The target was a fibronectin type-III domain of Sevenless, a Drosophila melanogaster receptor tyrosine kinase required for development of the R7 photoreceptor. The site lay mostly on β-strands, which offered a nanobody both exposed backbone for hydrogen bonding and a patch of hydrophobic side chains.

Target sequence: AGGKPHSLKALLGAQAAKISWKEPERNPYQSADAARSWSYELEVLDVASQSAFSIRNIRGPIFGLQRLQPDNLYQLRVRAINVDGEPGEWTEPLAARTWPL

Starting nanobody sequence: QVQLVESGGGLVQAGGSLRLSCAASGFTFSLYTMGWYRQAPGKQRELVAAISSSGVEVYADFVEGRFTISRGNAKNTVYLQMNSLSVEDTAVYYCATSSDTNIQAIPDYWGQGTQVTVSS

Computed backbone of the complex, before any changes:
């Protein structure tokens, strides 16, 4: 399984957000091809409604969220998925609030 | 003219599996976001899963890792593999599509639906 991503950040708008992170620290004995094949899962939790959705098979360490509620609190977390489909550990949740309209 | 035809629904016991298929025509399939939605009696239609042209996938929380969306661009077909089914999964399942590349886009076109019934 891949390691834990880090440096999770969000650049927020009113109904959108650009989410970015750093790929996990590499084990020096880990194959470069295996690490290069990682994909990511981003979980988005709407704190007020407690509803969530997940986005999988994200290739790069960045994702653009759209159609968010304005002036609304979200919790975000990311994990890496290795080439065999095995998930690593989630980041700590990042609290992020969209701007009002 | 866009056409979406679902198949693979039916009656299954709880804990069982079904694989839904949606054959698509009338658009450049590989450029479109494809999705599965469901509607149980008396409830609003809700997203189950969607897959973008680039292969990004979104899943509703209630899926809990039990369902997998996939697409076969050579066959113009989108699939939903449904495992560990429970009675709460009973619904009409609709294939849907959007020309918007964003995985969170609201669909422009809908199929007629296929019934999935899970018995206890």
């Amino acid at each position: 399984a891949g390691g834990k991503p880090h440096s999770l950040k969000a650049l927020l708008g009113a109904q959108a957000a650009k989410i970015s992170w750093k790929e996990p620290e590499r084990n020096p004995y880990q194959s470069a091809d295996a690490a290069r094949s990682w994909s990511y899962e981003l979980e988005v939790l709407d704190v007020a409604s407690q509803s969530a959705f997940s986005i999988r098979n994200i290739r790069g360490p960045i994702f653009g969220l759209q159609r968010l509620q304005p002036d609304n609190l979200y919790q975000l977390r990311v994990r890496a998925i290795n080439v065999d489909g095995e998930p690593g550990e989630w980041t700590e949740p990042l609290a992020a609030r969209t701007w009002p309209l | 003219q866009v056409q979406l035809v679902e198949s693979g629904g039916g009656l299954v016991q709880a804990g069982g599996s079904l694989r839904l298929s949606c054959a698509a025509s009338g658009f450049t399939f590989s450029l479109y976001t494809m999705g599965w939605y469901r509607q149980a009696p008396g409830k609003q239609r809700e997203l189950v899963a969607a897959i973008s042209s680039s292969g990004v996938e979104v899943y509703a929380d209630f899926v809990e890792g039990r369902f997998t969306i996939s697409r076969g661009n050579a066959k113009n077909t989108v699939y939903l593999q449904m495992n560990s089914l429970s009675v709460e999964d009973t619904a009409v399942y609709y294939c849907a599509t959007s020309s918007d590349t964003n995985i969170q886009a609201i669909p422009d076109y809908w199929g007629q639906g296929t019934q999935v019934t899970v018995s206890s």

All structures, and all judgments of whether a mutation helped, harmed or preserved binding, came from computation rather than measurement. Residues are numbered sequentially along each chain, not by an antibody scheme.

In the starting model, CDR2 ran alongside a target strand. Binder Glu57, Tyr59 and framework residue Asp61 paired backbone to backbone with target Arg56, Ser54 and Ala52, respectively. Binder Val56 rested on target Phe63, and binder Val58 on target Phe53 and Ile55. From CDR3, Asn102 and Gln104 met target Gln66. Each design was compared with its parent, the best design up to that point.

Ile103→Phe, in CDR3, was predicted to weaken binding greatly. The isoleucine had only grazed target Phe63, yet with phenylalanine the nanobody could not be placed reliably on the target. The position may have lacked room for an aromatic ring, and isoleucine was retained.

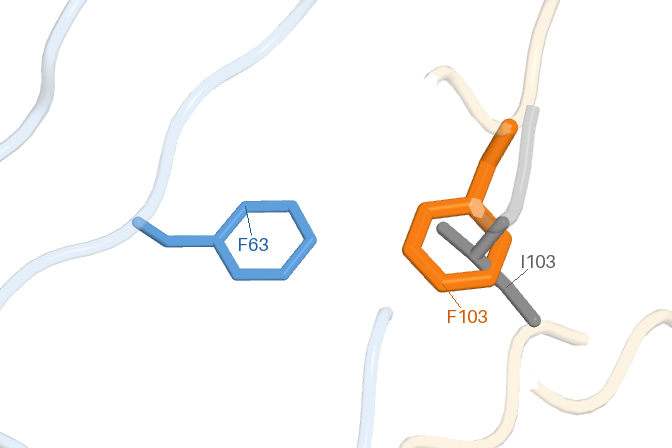
Binder Ile103→Phe beside target Phe63, with the old side chain in gray, the new one in orange and the target in blue. Dashes in these pictures mark polar contacts in a single prediction; the text goes by what most predictions agree on, which may be fewer bonds.

The Val56→Ser design, altered in CDR2, was predicted to bind far more weakly. Valine had lain against target Phe63, whereas the serine variant yielded no dependable model of the complex. Serine lacks the β-branching that favors an extended strand and offers less surface for packing, and either loss could have mattered.

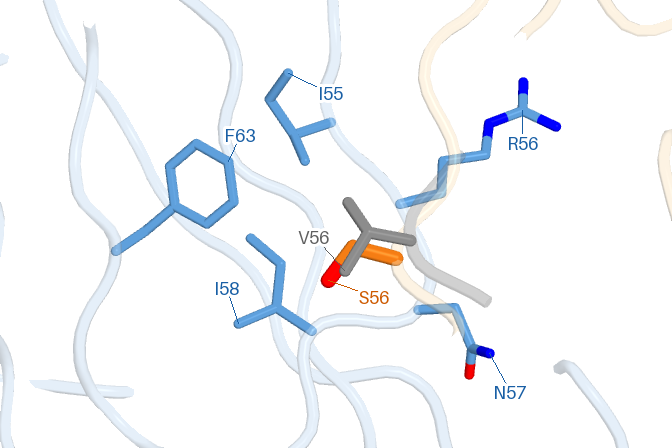
Binder Val56→Ser with target Ile55, Arg56, Asn57, Ile58 and Phe63.

Val56→Ile left predicted binding about the same. The longer side chain settled on target Ile58 in place of Phe63, and binder Gln104 gained contact with target Leu65. One hydrophobic contact had apparently been traded for another of similar worth, and the starting design remained the parent.

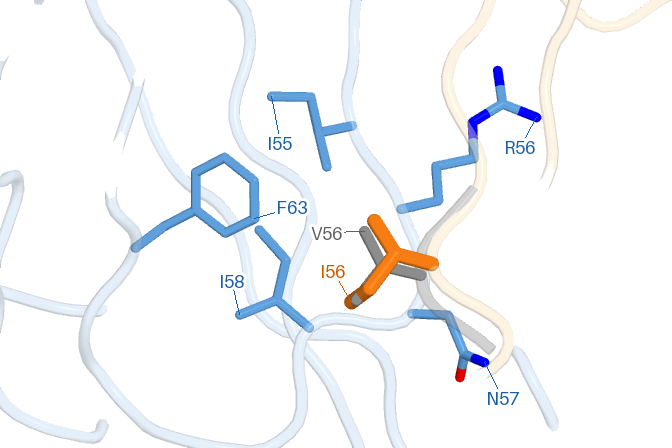
Binder Val56→Ile amid target residues including Ile58 and Phe63.

Gly55→Arg, also in CDR2, was predicted to strengthen binding. Both residues made a backbone hydrogen bond to target Asn57, so the contacts did not explain the gain. Replacing a flexible glycine may have steadied the loop where it entered the paired strand. This design became the parent.

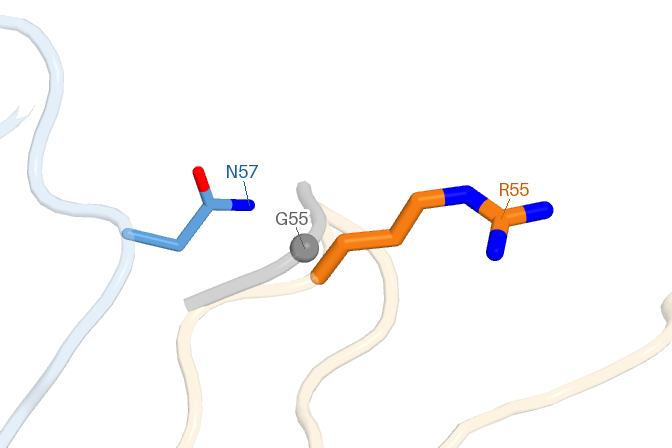
Binder Gly55→Arg beside target Asn57.

With Ile103→Val added, the nanobody was predicted to bind more tightly. Isoleucine had brushed target Phe63, and valine lightly touched both Ile55 and Phe63 of the target. Taken with the phenylalanine result, this suggested that a compact side chain let CDR3 sit more comfortably against the hydrophobic patch. Val103 was carried forward with Arg55.

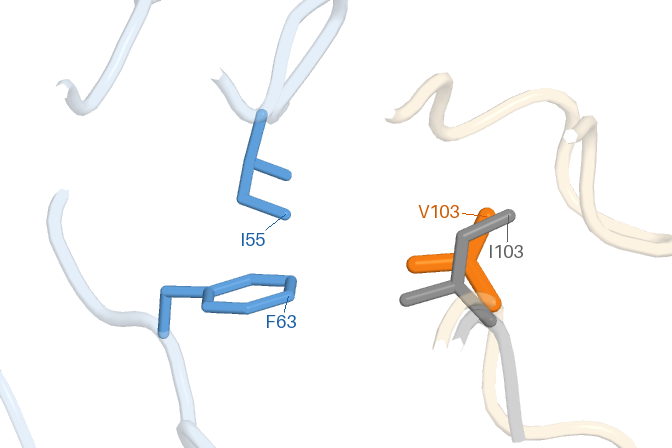
Binder Ile103→Val with target Ile55 and Phe63.

Val56→Ile, tried on this new parent, made no appreciable difference to predicted binding. This time isoleucine lay against target Phe63, just as valine did. Its extra carbon seemed to be accommodated without benefit, and valine stayed.

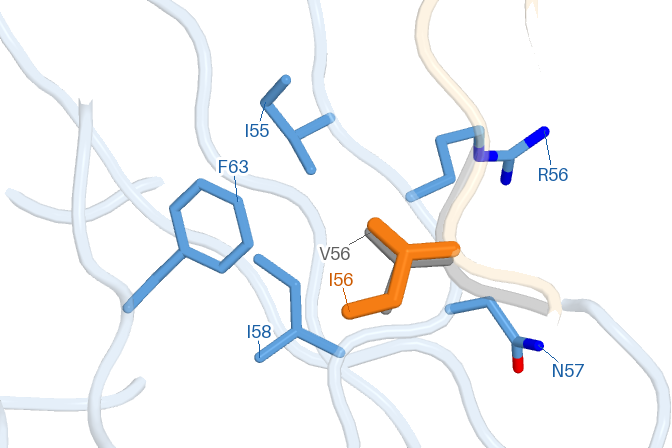
Binder Val56→Ile with target Ile55 through Ile58 and Phe63.

Glu57→Val, in the paired stretch of CDR2, was predicted to weaken binding sharply. Valine kept the backbone hydrogen bond with target Arg56 and added packing against it. Binder Asn102 gained a hydrogen bond to the backbone of target Gly64, and binder Gln104 reached target Phe53, but binder Val56 left target Phe63. That loss may have been costly, as may the removal of a negative charge near the target arginine, although the glutamate had shown no salt bridge.

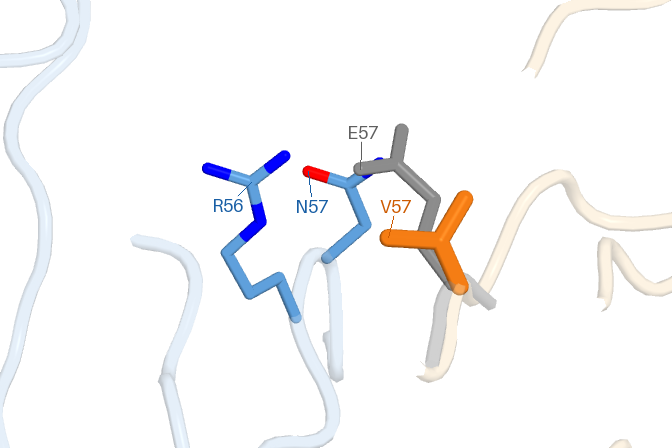
Binder Glu57→Val beside target Arg56 and Asn57.

The design with Gln104→Trp in CDR3 was predicted to bind much more weakly. Glutamine had lain against target Gln66, hydrogen-bonded to its backbone and made a backbone hydrogen bond to target Arg67. Tryptophan spread across target Phe53, Ile55, Phe63, Leu65 and Gln66 and bonded instead to the backbone of target Gly64, while binder Val58 lost contact with Phe53. The broader footprint apparently could not repay the loss of the original hydrogen bonds and the disturbance to CDR2.

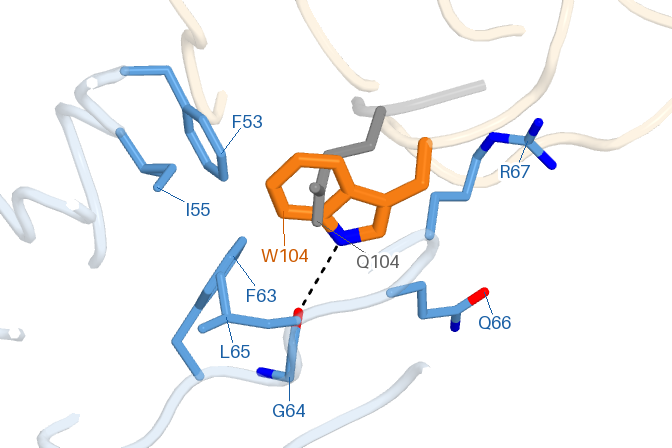
Binder Gln104→Trp with target Phe53, Ile55 and Phe63 through Arg67.

Val58→Pro, in CDR2, was predicted to weaken binding severely. Valine had covered target Phe53 and Ile55, and with proline no trustworthy arrangement of the complex emerged. Proline has no amide hydrogen and restricts the backbone, so it probably distorted the strand between binder Glu57 and Tyr59, both of which paired with the target.

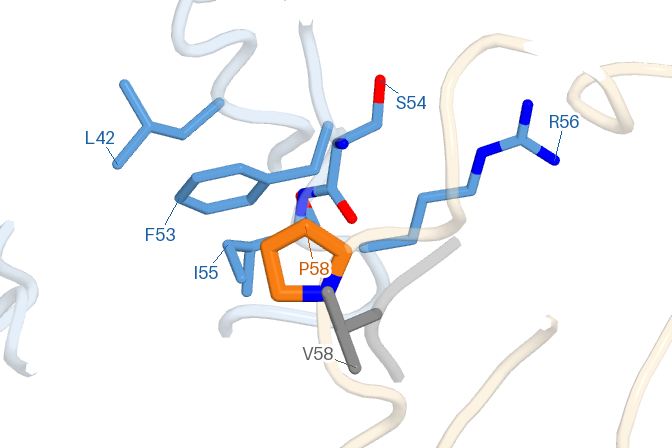
Binder Val58→Pro, laid onto the parent's pose, with target Leu42 and Phe53 through Arg56.

With Glu57→Tyr, the nanobody was predicted to bind far more weakly. Backbone pairing with target Arg56 survived, and the ring lay against target Arg56 and Asn57. However, binder Tyr59 lost its packing on that arginine, and binder Val56 shifted from target Phe63 to Ile58. CDR3 gained the same contacts as with Glu57→Val. Both replacements had removed the acid and drawn Val56 off Phe63, which suggested that glutamate contributed through its charge or by leaving its neighbors well placed.

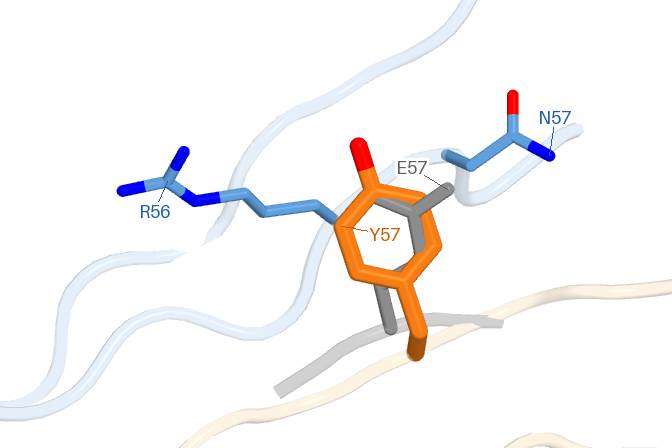
Binder Glu57→Tyr beside target Arg56 and Asn57.

Val58→Ile + Asp108→Glu was predicted to strengthen binding. Isoleucine kept valine's contacts with target Phe53 and Ile55, perhaps filling the space over them more fully. Neither acid at CDR3 position 108 touched the target consistently, and binder Asn102 ceased to pack against target Gln66. Location made binder Ile58 the likelier contributor, but neither mutation was tested alone. Both passed into the new parent.

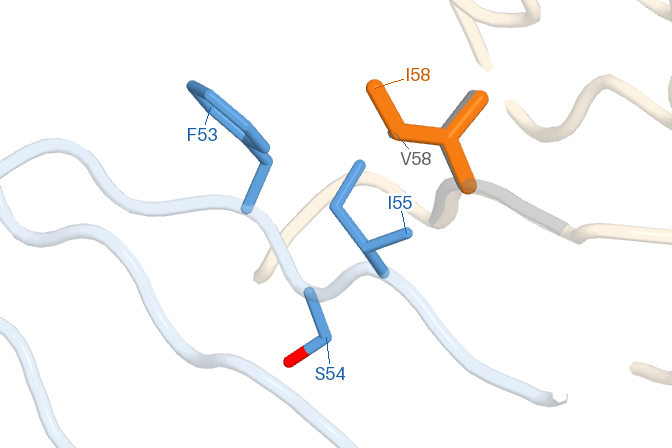
Binder Val58→Ile with target Phe53, Ser54 and Ile55.

The Val56→Tyr + Tyr59→Arg design was predicted to bind much more weakly. Binder Tyr56 touched target Asn57 and Ile58 in addition to Phe63. Binder Arg59 kept the contacts with target Ser54 and Arg56 and formed a salt bridge with target Glu41, but brought its positive charge close to target Arg56 and Arg79. Binder Asp61 lost a hydrogen bond to target Ala52 and moved against target Phe53 and the similarly charged Glu43. Repulsion may have outweighed the salt bridge, although the bulk of Tyr56 could also have been responsible.

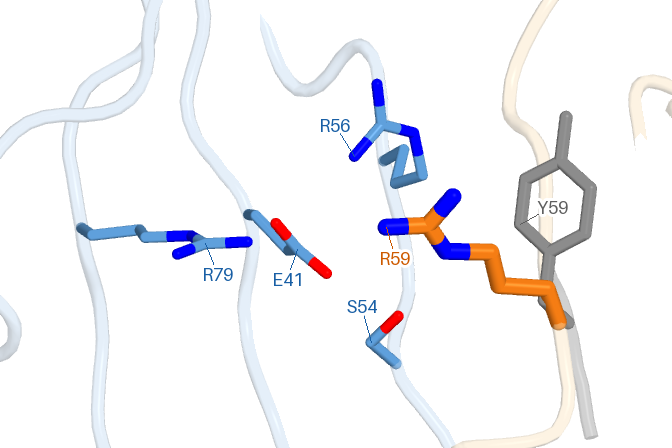
Binder Tyr59→Arg with target Glu41, Ser54, Arg56 and Arg79.

Arg55→Thr + Gln104→Tyr was predicted to weaken binding greatly. In the parent, binder Arg55 had hydrogen-bonded to target Asn57, and binder Gln104 to target Gln66 and Arg67. The variant could not be positioned with any certainty, and this design alone could not apportion the loss between its mutations.

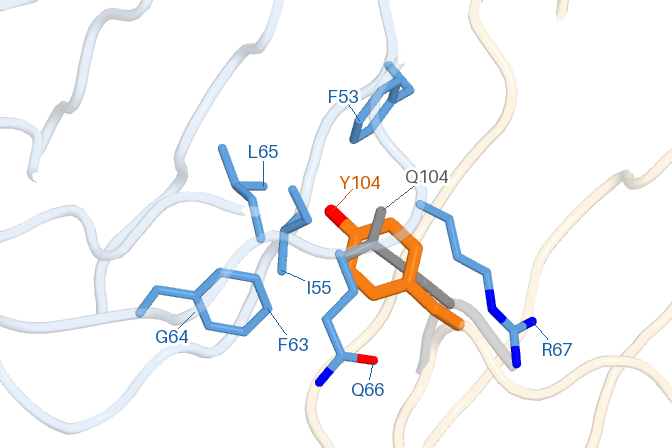
Binder Gln104→Tyr, from the paired mutations, with target Phe53, Ile55 and Phe63 through Arg67.

Gln104→Tyr alone gave a design predicted to bind far more weakly. The ring lay across target Phe63, Leu65, Gln66 and Arg67, and the backbone hydrogen bond to Arg67 persisted. The bond to the Gln66 backbone disappeared, as did one from binder Asp61 to target Ala52. As with tryptophan, aromatic packing seemed a poor substitute for glutamine's polar fit. This mutation could have accounted for the preceding result, leaving the effect of Thr55 unknown.

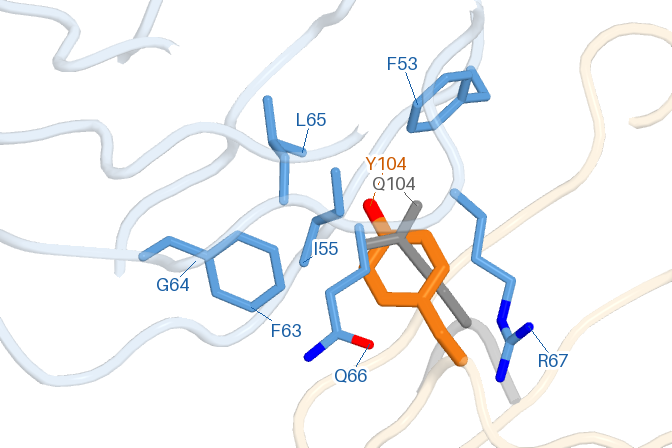
Binder Gln104→Tyr amid target residues including Phe63, Leu65, Gln66 and Arg67.

Val56→Thr + Tyr59→Trp left predicted binding essentially unchanged. Threonine only skimmed target Phe63 and Ile55 through Asn57, while tryptophan preserved the backbone bond with target Ser54 and the packing on target Arg56. Binder Asn102 regained its packing on target Gln66. Unless the mutations offset each other, a β-branched shape sufficed at position 56, and another aromatic ring could lie against the arginine. The parent was kept.

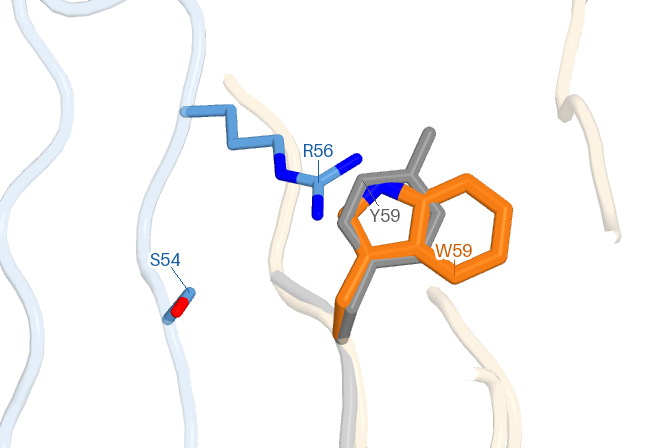
Binder Tyr59→Trp beside target Ser54 and Arg56.

The Ile106→Val design, altered in CDR3, was predicted to bind about as tightly as the parent. Either side chain rested against Arg67 in a target loop, so isoleucine's additional carbon appeared dispensable. The mutation was not carried forward.

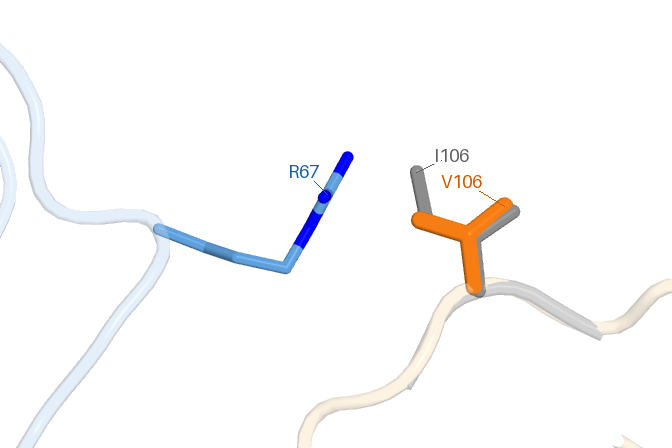
Binder Ile106→Val beside target Arg67.

The best design of the series carried Gly55→Arg + Val58→Ile + Ile103→Val + Asp108→Glu. It was predicted to bind far more tightly than the starting nanobody, and its interface was modelled with confidence.

Final nanobody sequence: QVQLVESGGGLVQAGGSLRLSCAASGFTFSLYTMGWYRQAPGKQRELVAAISSSRVEIYADFVEGRFTISRGNAKNTVYLQMNSLSVEDTAVYYCATSSDTNVQAIPEYWGQGTQVTVSS

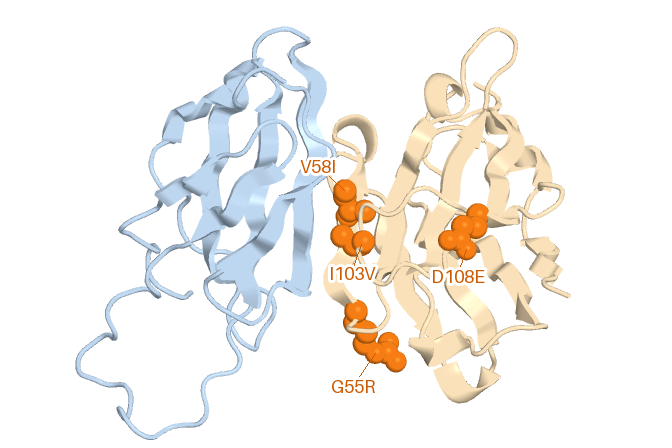
The final complex, with the target in pale blue, the binder in pale orange and the side chains that differ from the start as orange spheres.

Overall, the predictions favored a binder that paired its backbone with the target strand from Ala52 to Asn57, using binder positions 55, 57, 59 and 61. Along that stretch they preferred arginine to glycine at 55, glutamate at 57 and an aromatic ring at 59 against target Arg56. Facing the hydrophobic patch of target Phe53, Ile55 and Phe63, they favored β-branched binder residues: valine or isoleucine at 56, isoleucine at 58 (tested only alongside Glu108) and the compact valine at 103. In CDR3, they favored Gln104 for its hydrogen bonds to target Gln66 and Arg67, and accepted isoleucine or valine at 106.

The predictions disfavored serine at binder position 56, valine or tyrosine at 57, proline at 58, aromatic rings at 103 or 104 and, less certainly, a positive charge at 59 near the target's arginines. Added contacts were repeatedly predicted to be a poor exchange when they displaced existing hydrogen bonds or packing.